# Minibinder recognition of a Gordonia PE domain-containing protein

Target, a PE domain-containing protein from Gordonia: MSENQLSVEPGELRSSAAKLDALAHRLETTLANQSHNLTVTASGTDEVSVRAADSFNAVAGDFTADGGQAAQELRKIAAVLRLQAANYGRAEDSNTETFLA

Starting binder: MSKSKKEKLEKVAKVLKEFKSTRPEDIEFGKIVMELLPEIILDMIDEAKAEISRLLRRVLSNPKDEKNKKALIEAINKLEEEMDYIEKLLKEV

Co-folded model of the target and the binder:
């Protein structure tokens, strides 16, 4: 087994970063599209029934907001992955190009 | 993700579905179940995010260690599987 050979190519890291961005988008759209499943229609017009429905809607809103924060953290990780992938590519190309330039 | 957390998620989702279809007027019970489901889902996502972050830090610290990079890629794929599951579950409630 070669100890000095890079077995993970920069393309795999870029592909993983793209997957993380897609997952962040999916998290946001899934919560936005499905948060209504966390709500119920008020069972009556009395104050208790209306306040319960409002309370459920607040839970759904908080869920969507918290999921949005998680999505942004995934995007930050993806950005670092792309930077790491670029560093791998630059190191290989740059060693050759630097000595030739 | 732990099997215990996945099992808890499935149980809460089933209870929520039954609550919505059979007794939506039980407001106190509904509130508890409605708050539990997002909490569990966000915990699952936070755990996956924390693992990915931890592995990323290892990759940055030892950039030539291919073991850490492979583990990071696997953790990202596992998050994708968890999100497939969460999406399916949310569509069913």
């Amino acid at each position: 087994m070669s100890e000095n050979q890079l077995s993970v190519e920069p393309g795999e890291l870029r592909s993983s970063a793209a997957k993380l961005d897609a997952l962040a988008h999916r998290l946001e759209t899934t919560l936005a599209n499905q948060s209504h499943n966390l709500t119920v229609t008020a069972s009556g017009t009395d104050e208790v029934s209306v306040r319960a429905a409002d309370s459920f809607n607040a839970v759904a809103g908080d869920f969507t907001a918290d999921g949005g924060q998680a999505a942004q953290e995934l995007r930050k990780i993806a950005a670092v992955l792309r930077l790491q992938a670029a560093n791998y590519g630059r190191a290989e190309d740059s060693n050759t190009e630097t000595f030739l330039a | 993700m732990s099997k215990s957390k996945k099992e808890k998620l499935e149980k809460v989702a089933k209870v929520l579905k039954e609550f919505k279809s059979t007794r939506p007027e039980d407001i106190e019970f509904g509130k508890i179940v409605m708050e539990l489901l997002p909490e569990i889902i966000l915990d699952m996502i936070d755990e996956a995010k924390a693992e990915i972050s931890r592995l990323l830090r290892r990759v940055l610290s030892n950039p030539k260690d291919e073991k850490n990079k492979k583990a990071l890629i696997e953790a990202i794929n596992k998050l994708e599987e968890e999100m497939d599951y969460i999406e399916k579950l949310l569509k069913e409630v």

All structures and outcomes here are computed predictions, untested by experiment.

## L60Y and E87D

Changing the starting binder by L60Y and E87D was computed to be roughly neutral, so it remained the template. On binder helix 2, Y60 kept leucine's contact with target Q84 but lost V80. On helix 3, the shorter D87 exchanged a salt bridge to target R26 for a hydrogen bond to T30, which may have compensated.

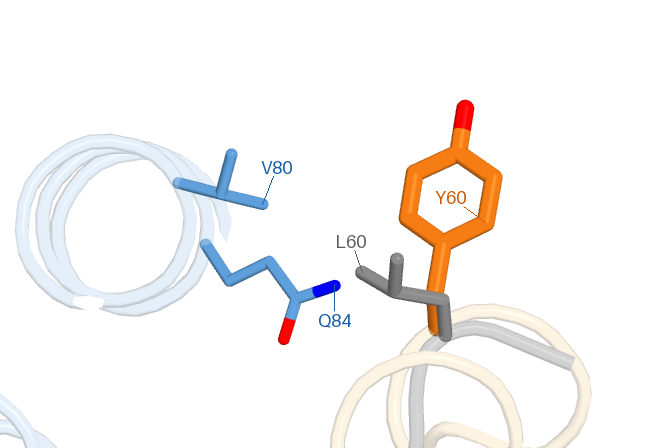
L60Y beside target V80 and Q84, with the old side chain gray, the new one orange and target residues blue. Throughout, dashed lines are the polar contacts of just the one model drawn; the text follows the consensus of the predictions, so the two can differ.

## V59A and I73V

The V59A and I73V candidate was computed to be strongly unfavorable. Binder V59 (helix 2) and I73 (helix 3) had only grazed the target, yet the pose shifted and binder L56 lost target I77 and L81. The larger side chains may have supported the binder's own packing.

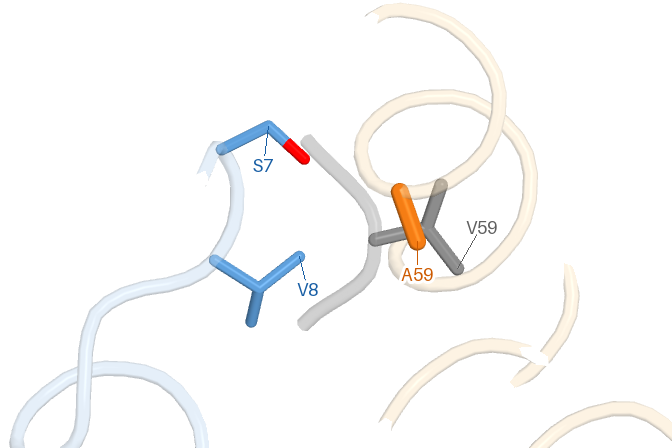
V59A near target S7 and V8, with the old binder laid onto the new pose.

## I27K and L42I

Introducing I27K and L42I into helix 2 was computed to be highly unfavorable. Binder K27 retained target A52 but lost V48, while I42 retained D66 but lost F63. Each change thus surrendered a hydrophobic partner, a plausible cost.

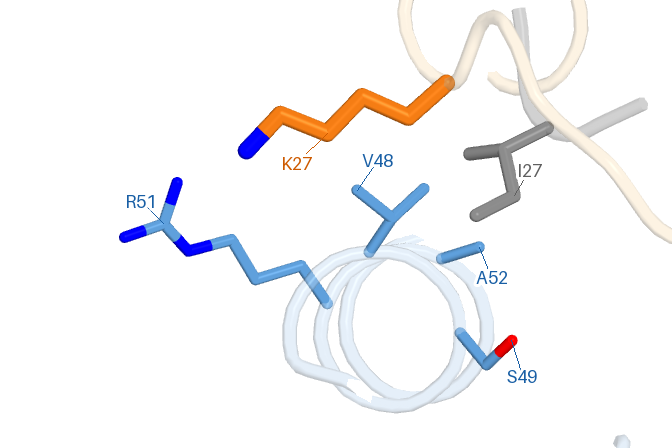
I27K beside target V48, S49, R51 and A52.

## P63A and L90Q

With P63A and L90Q, the computed outcome was very unfavorable, and no reliable binding arrangement emerged. In the template, binder loop residue P63 had rested against target Y88, and L90 on helix 3 against Q34 and F63. Either a looser loop or a polar amide beside the aromatic ring could have been responsible.

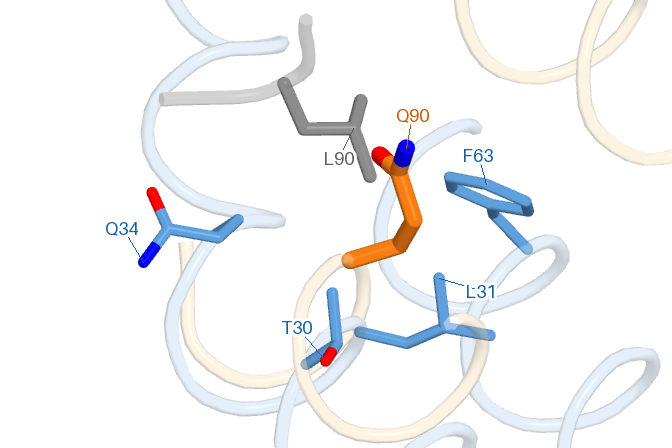
L90Q near target T30, L31, Q34 and F63, with the candidate laid onto the template's pose.

## K31L and M83E

Together, K31L and M83E were computed to be favorable, and this candidate became the template. On binder helix 2, L31 settled against target S55 and F56, which lysine had only brushed. On helix 3, E83 kept methionine's contacts with target L23 and L27, lost R26 and added a hydrogen bond to the L27 backbone. Either gain might have outweighed binder E66's separation from target S7 and V8.

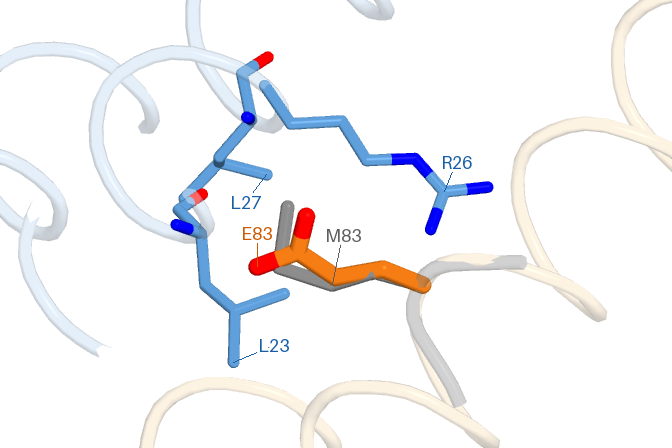
M83E beside target L23, R26 and L27.

## P38L and E80K

Pairing P38L with E80K was computed to be severely unfavorable, leaving no dependable model of the complex. Binder P38, on helix 2, had touched target F63, and E80, on helix 3, had formed a salt bridge with target K19. Reversing that charge would be expected to bring repulsion, although the proline's loss may also have mattered.

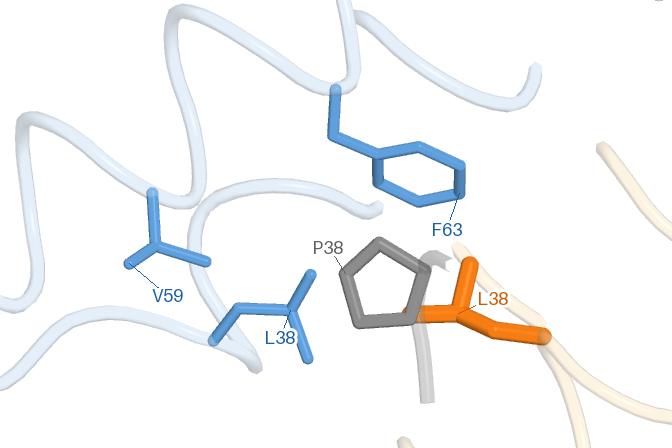
P38L near target L38, V59 and F63, with the candidate laid onto the template's pose.

## L31R and P38L

The combination of L31R and P38L was computed to be unfavorable. The binder docked differently: its L38 still met target F63, but R31 lost S55 and only skimmed F56. Since both P38L candidates disturbed the pose, proline may have helped shape helix 2.

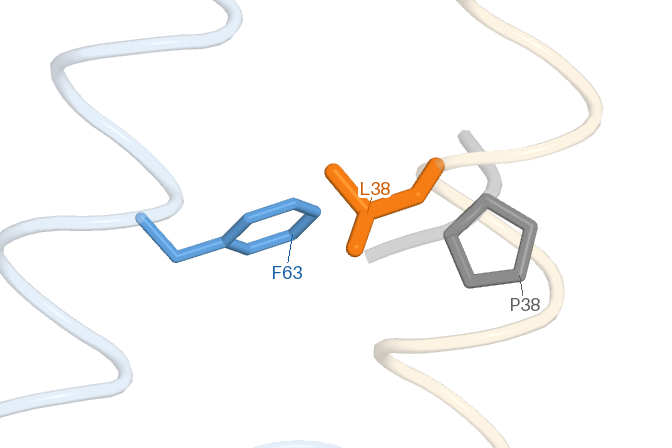
P38L beside target F63, with the old binder laid onto the new pose.

## E7K and L31R

A candidate carrying E7K and L31R was computed to be favorable and replaced the template. Binder R31 stayed against target S55 and F56 and added a hydrogen bond to S55, consistent with arginine's nonpolar stem and polar tip. Position 7, on helix 1, had no lasting target contact before or after, but L16 and F19 on that helix gained target F56 and V40, respectively. Neither change could be credited alone, though arginine's success here cast further suspicion on P38L.

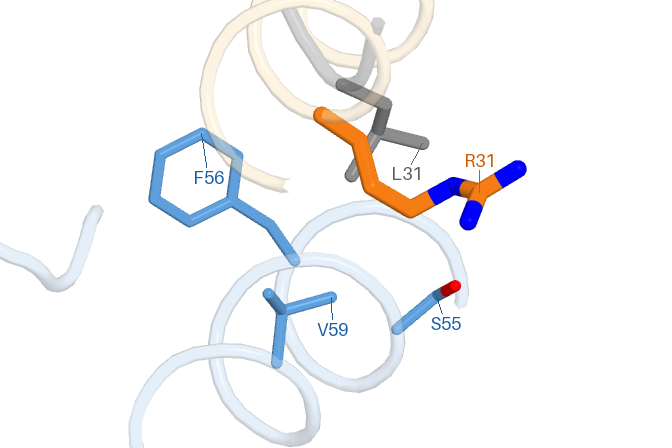
L31R beside target S55, F56 and V59.

## L16E and L79I

L16E with L79I was computed to be deeply unfavorable, and the binder took up another pose. Its E16 lost leucine's contact with target F56, an aromatic surface poorly suited to a carboxylate. On helix 3, I79 kept target L74 but lost L23, perhaps because it branches closer to the backbone.

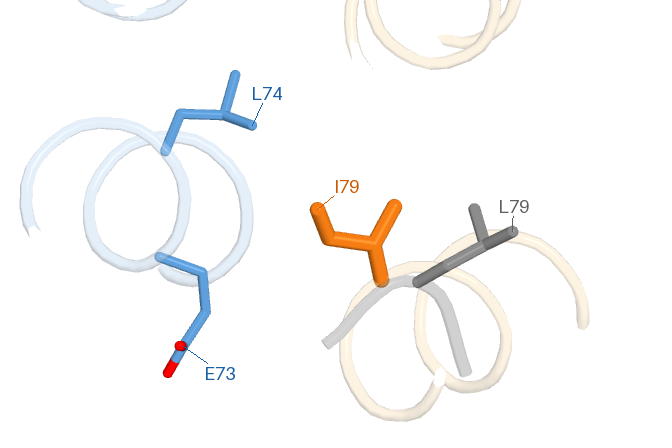
L79I near target E73 and L74, with the old binder laid onto the new pose.

## L56W and L90F

The aromatic changes L56W and L90F were computed to be strongly unfavorable. On binder helix 2, W56 added target L13 and Q84 to leucine's partners, V80 and L81. However, F90 lost target L38 and the backbone hydrogen bond to N37, and binder L42 left F63. The shifted pose suggested that the extra bulk did not fit.

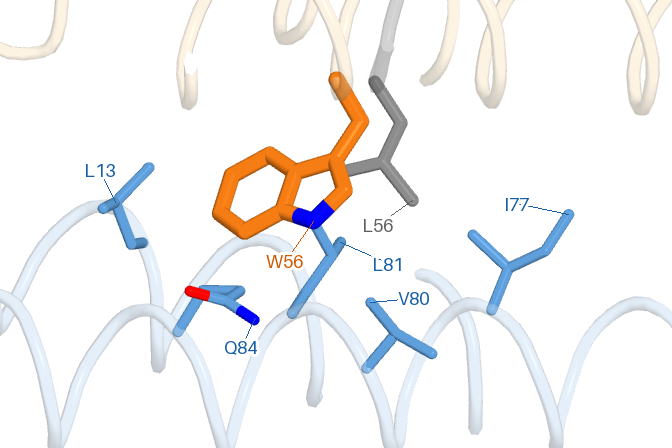
L56W among target L13, I77, V80, L81 and Q84.

## K49V and E83Q

Making K49V and E83Q was computed to be very unfavorable. On binder helix 2, V49 still touched target L74 but could not replace lysine's salt bridge to E73. Binder Q83 lost target L27 and hydrogen-bonded to the L23 backbone instead. Farther away, binder L16 and F19 both left target F56, so the cost may have been widely spread.

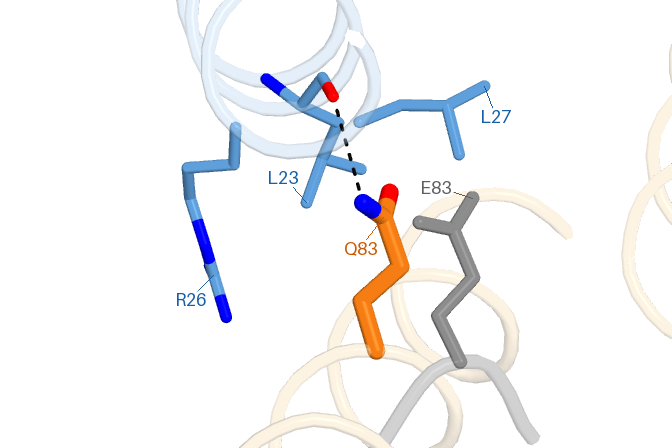
E83Q beside target L23, R26 and L27.

## L60F and I76A

For L60F and I76A, the computed result was highly unfavorable, and the binder could not be placed with confidence. Its L60 had touched target Q84, while I76, on helix 3, had lain against S16 and K19. Because an aromatic residue had been tolerated at position 60 earlier, the gap left by alanine seemed the likelier cause.

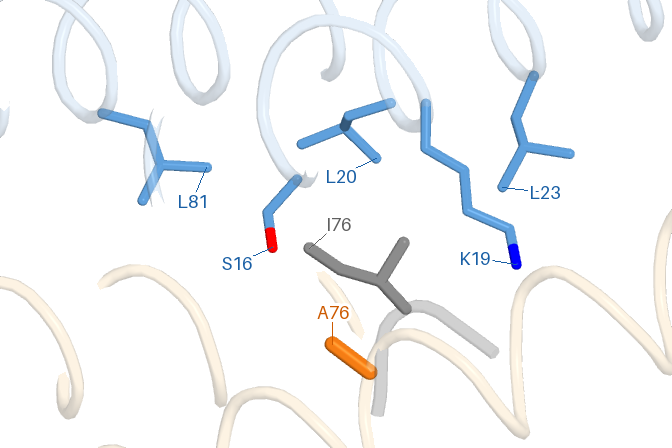
I76A near target S16, K19, L20, L23 and L81, with the candidate laid onto the template's pose.

## M34Y and L42F

Placing M34Y and L42F on helix 2 was computed to be unfavorable. Binder Y34 gained a hydrogen bond to the target L38 backbone but lost A60, and F42 added target L31 and G67. Meanwhile, binder L16 and F19 lost target F56, suggesting that the new rings displaced useful packing.

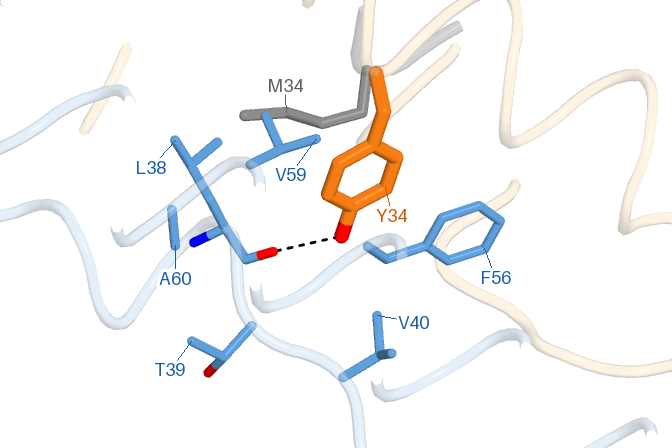
M34Y among target L38, T39, V40, F56, V59 and A60.

## P38I and L60Y

The P38I and L60Y candidate was computed to be unfavorable. Binder I38 preserved the contact with target F63, and Y60 reached L13 and hydrogen-bonded to Q84, but the pose changed. Local contacts did not explain the decline, although it again accompanied the loss of P38.

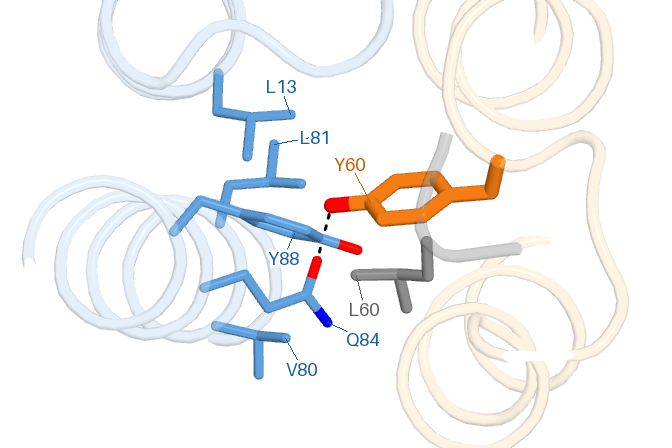
L60Y among target L13, V80, L81, Q84 and Y88.

## E83V and E87H

Replacing two helix 3 glutamates through E83V and E87H was computed to be unfavorable. Binder V83 touched target R26 but gave up L23 and L27, including the backbone hydrogen bond. Binder H87 traded the R26 salt bridge for a hydrogen bond to T30. The similar trade by D87 had been tolerated, pointing tentatively to position 83 or the combined loss of negative charge.

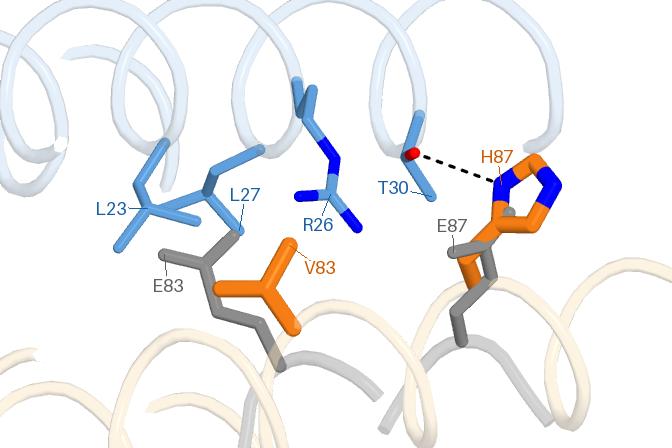
E83V and E87H beside target L23, R26, L27 and T30.

## K20T and N77Y

K20T and N77Y were computed to be strongly unfavorable. On binder helix 1, the short T20 lost lysine's hydrogen bond to the target N37 backbone. On helix 3, Y77 leaned against target K19 without asparagine's hydrogen bond. Binder L16 and F19 also left target F56, suggesting that K20 had helped hold helix 1 in place.

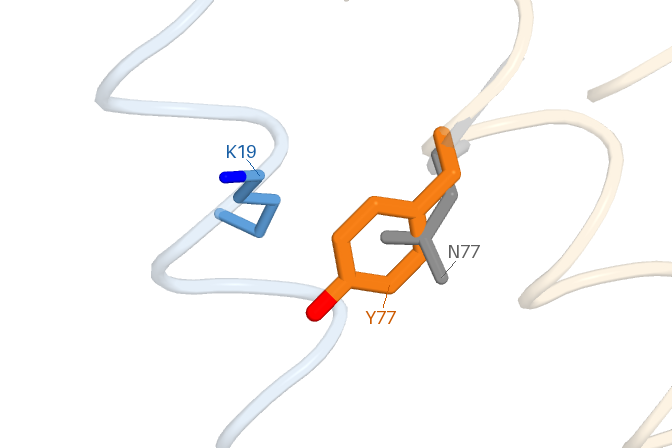
N77Y beside target K19.

## What this target wants from a binder

The best design carried E7K, K31R (by way of leucine) and M83E, and its predicted interface was confident and far more favorable than the starting one.

Final binder: MSKSKKKKLEKVAKVLKEFKSTRPEDIEFGRIVMELLPEIILDMIDEAKAEISRLLRRVLSNPKDEKNKKALIEAINKLEEEEDYIEKLLKEV

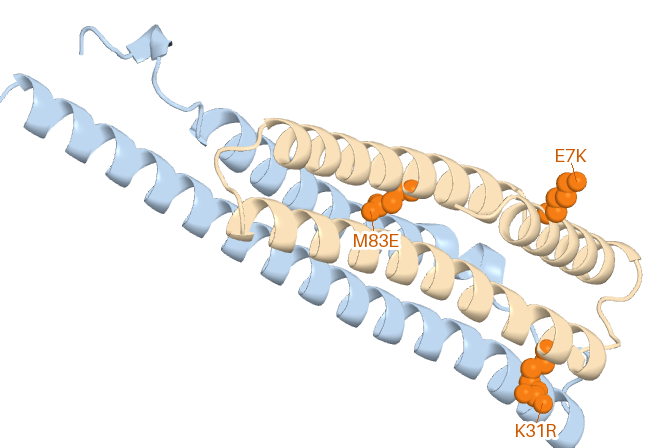
The final complex, with the target pale blue, the binder pale orange and side chains that differ from the start as orange spheres.

The predictions favored a nonpolar core of closely fitted side chains. Binder L16, F19, I27 and M34 surrounded target F56, while P38, I41 and L42 covered F63. Binder L79 met target L23 and L74, L56 met V80 and L81, I76 met S16 and K19, and L90 met Q34 and L38.

Around this core, they favored complementary polar groups: binder E80 and N77 at target K19, acidic D84 and E87 at R26, and K49 at E73. Long side chains able to both pack and hydrogen-bond suited binder positions 31 and 83, and K20 reached the target N37 backbone.

They disfavored candidates that replaced binder P38, reversed the charge facing target K19, put charges at binder positions 16 or 27, shrank supporting hydrophobic residues, or added rings at 34 and 42 or at 56 and 90. Because changes came in pairs, these preferences remain inferences about the individual positions.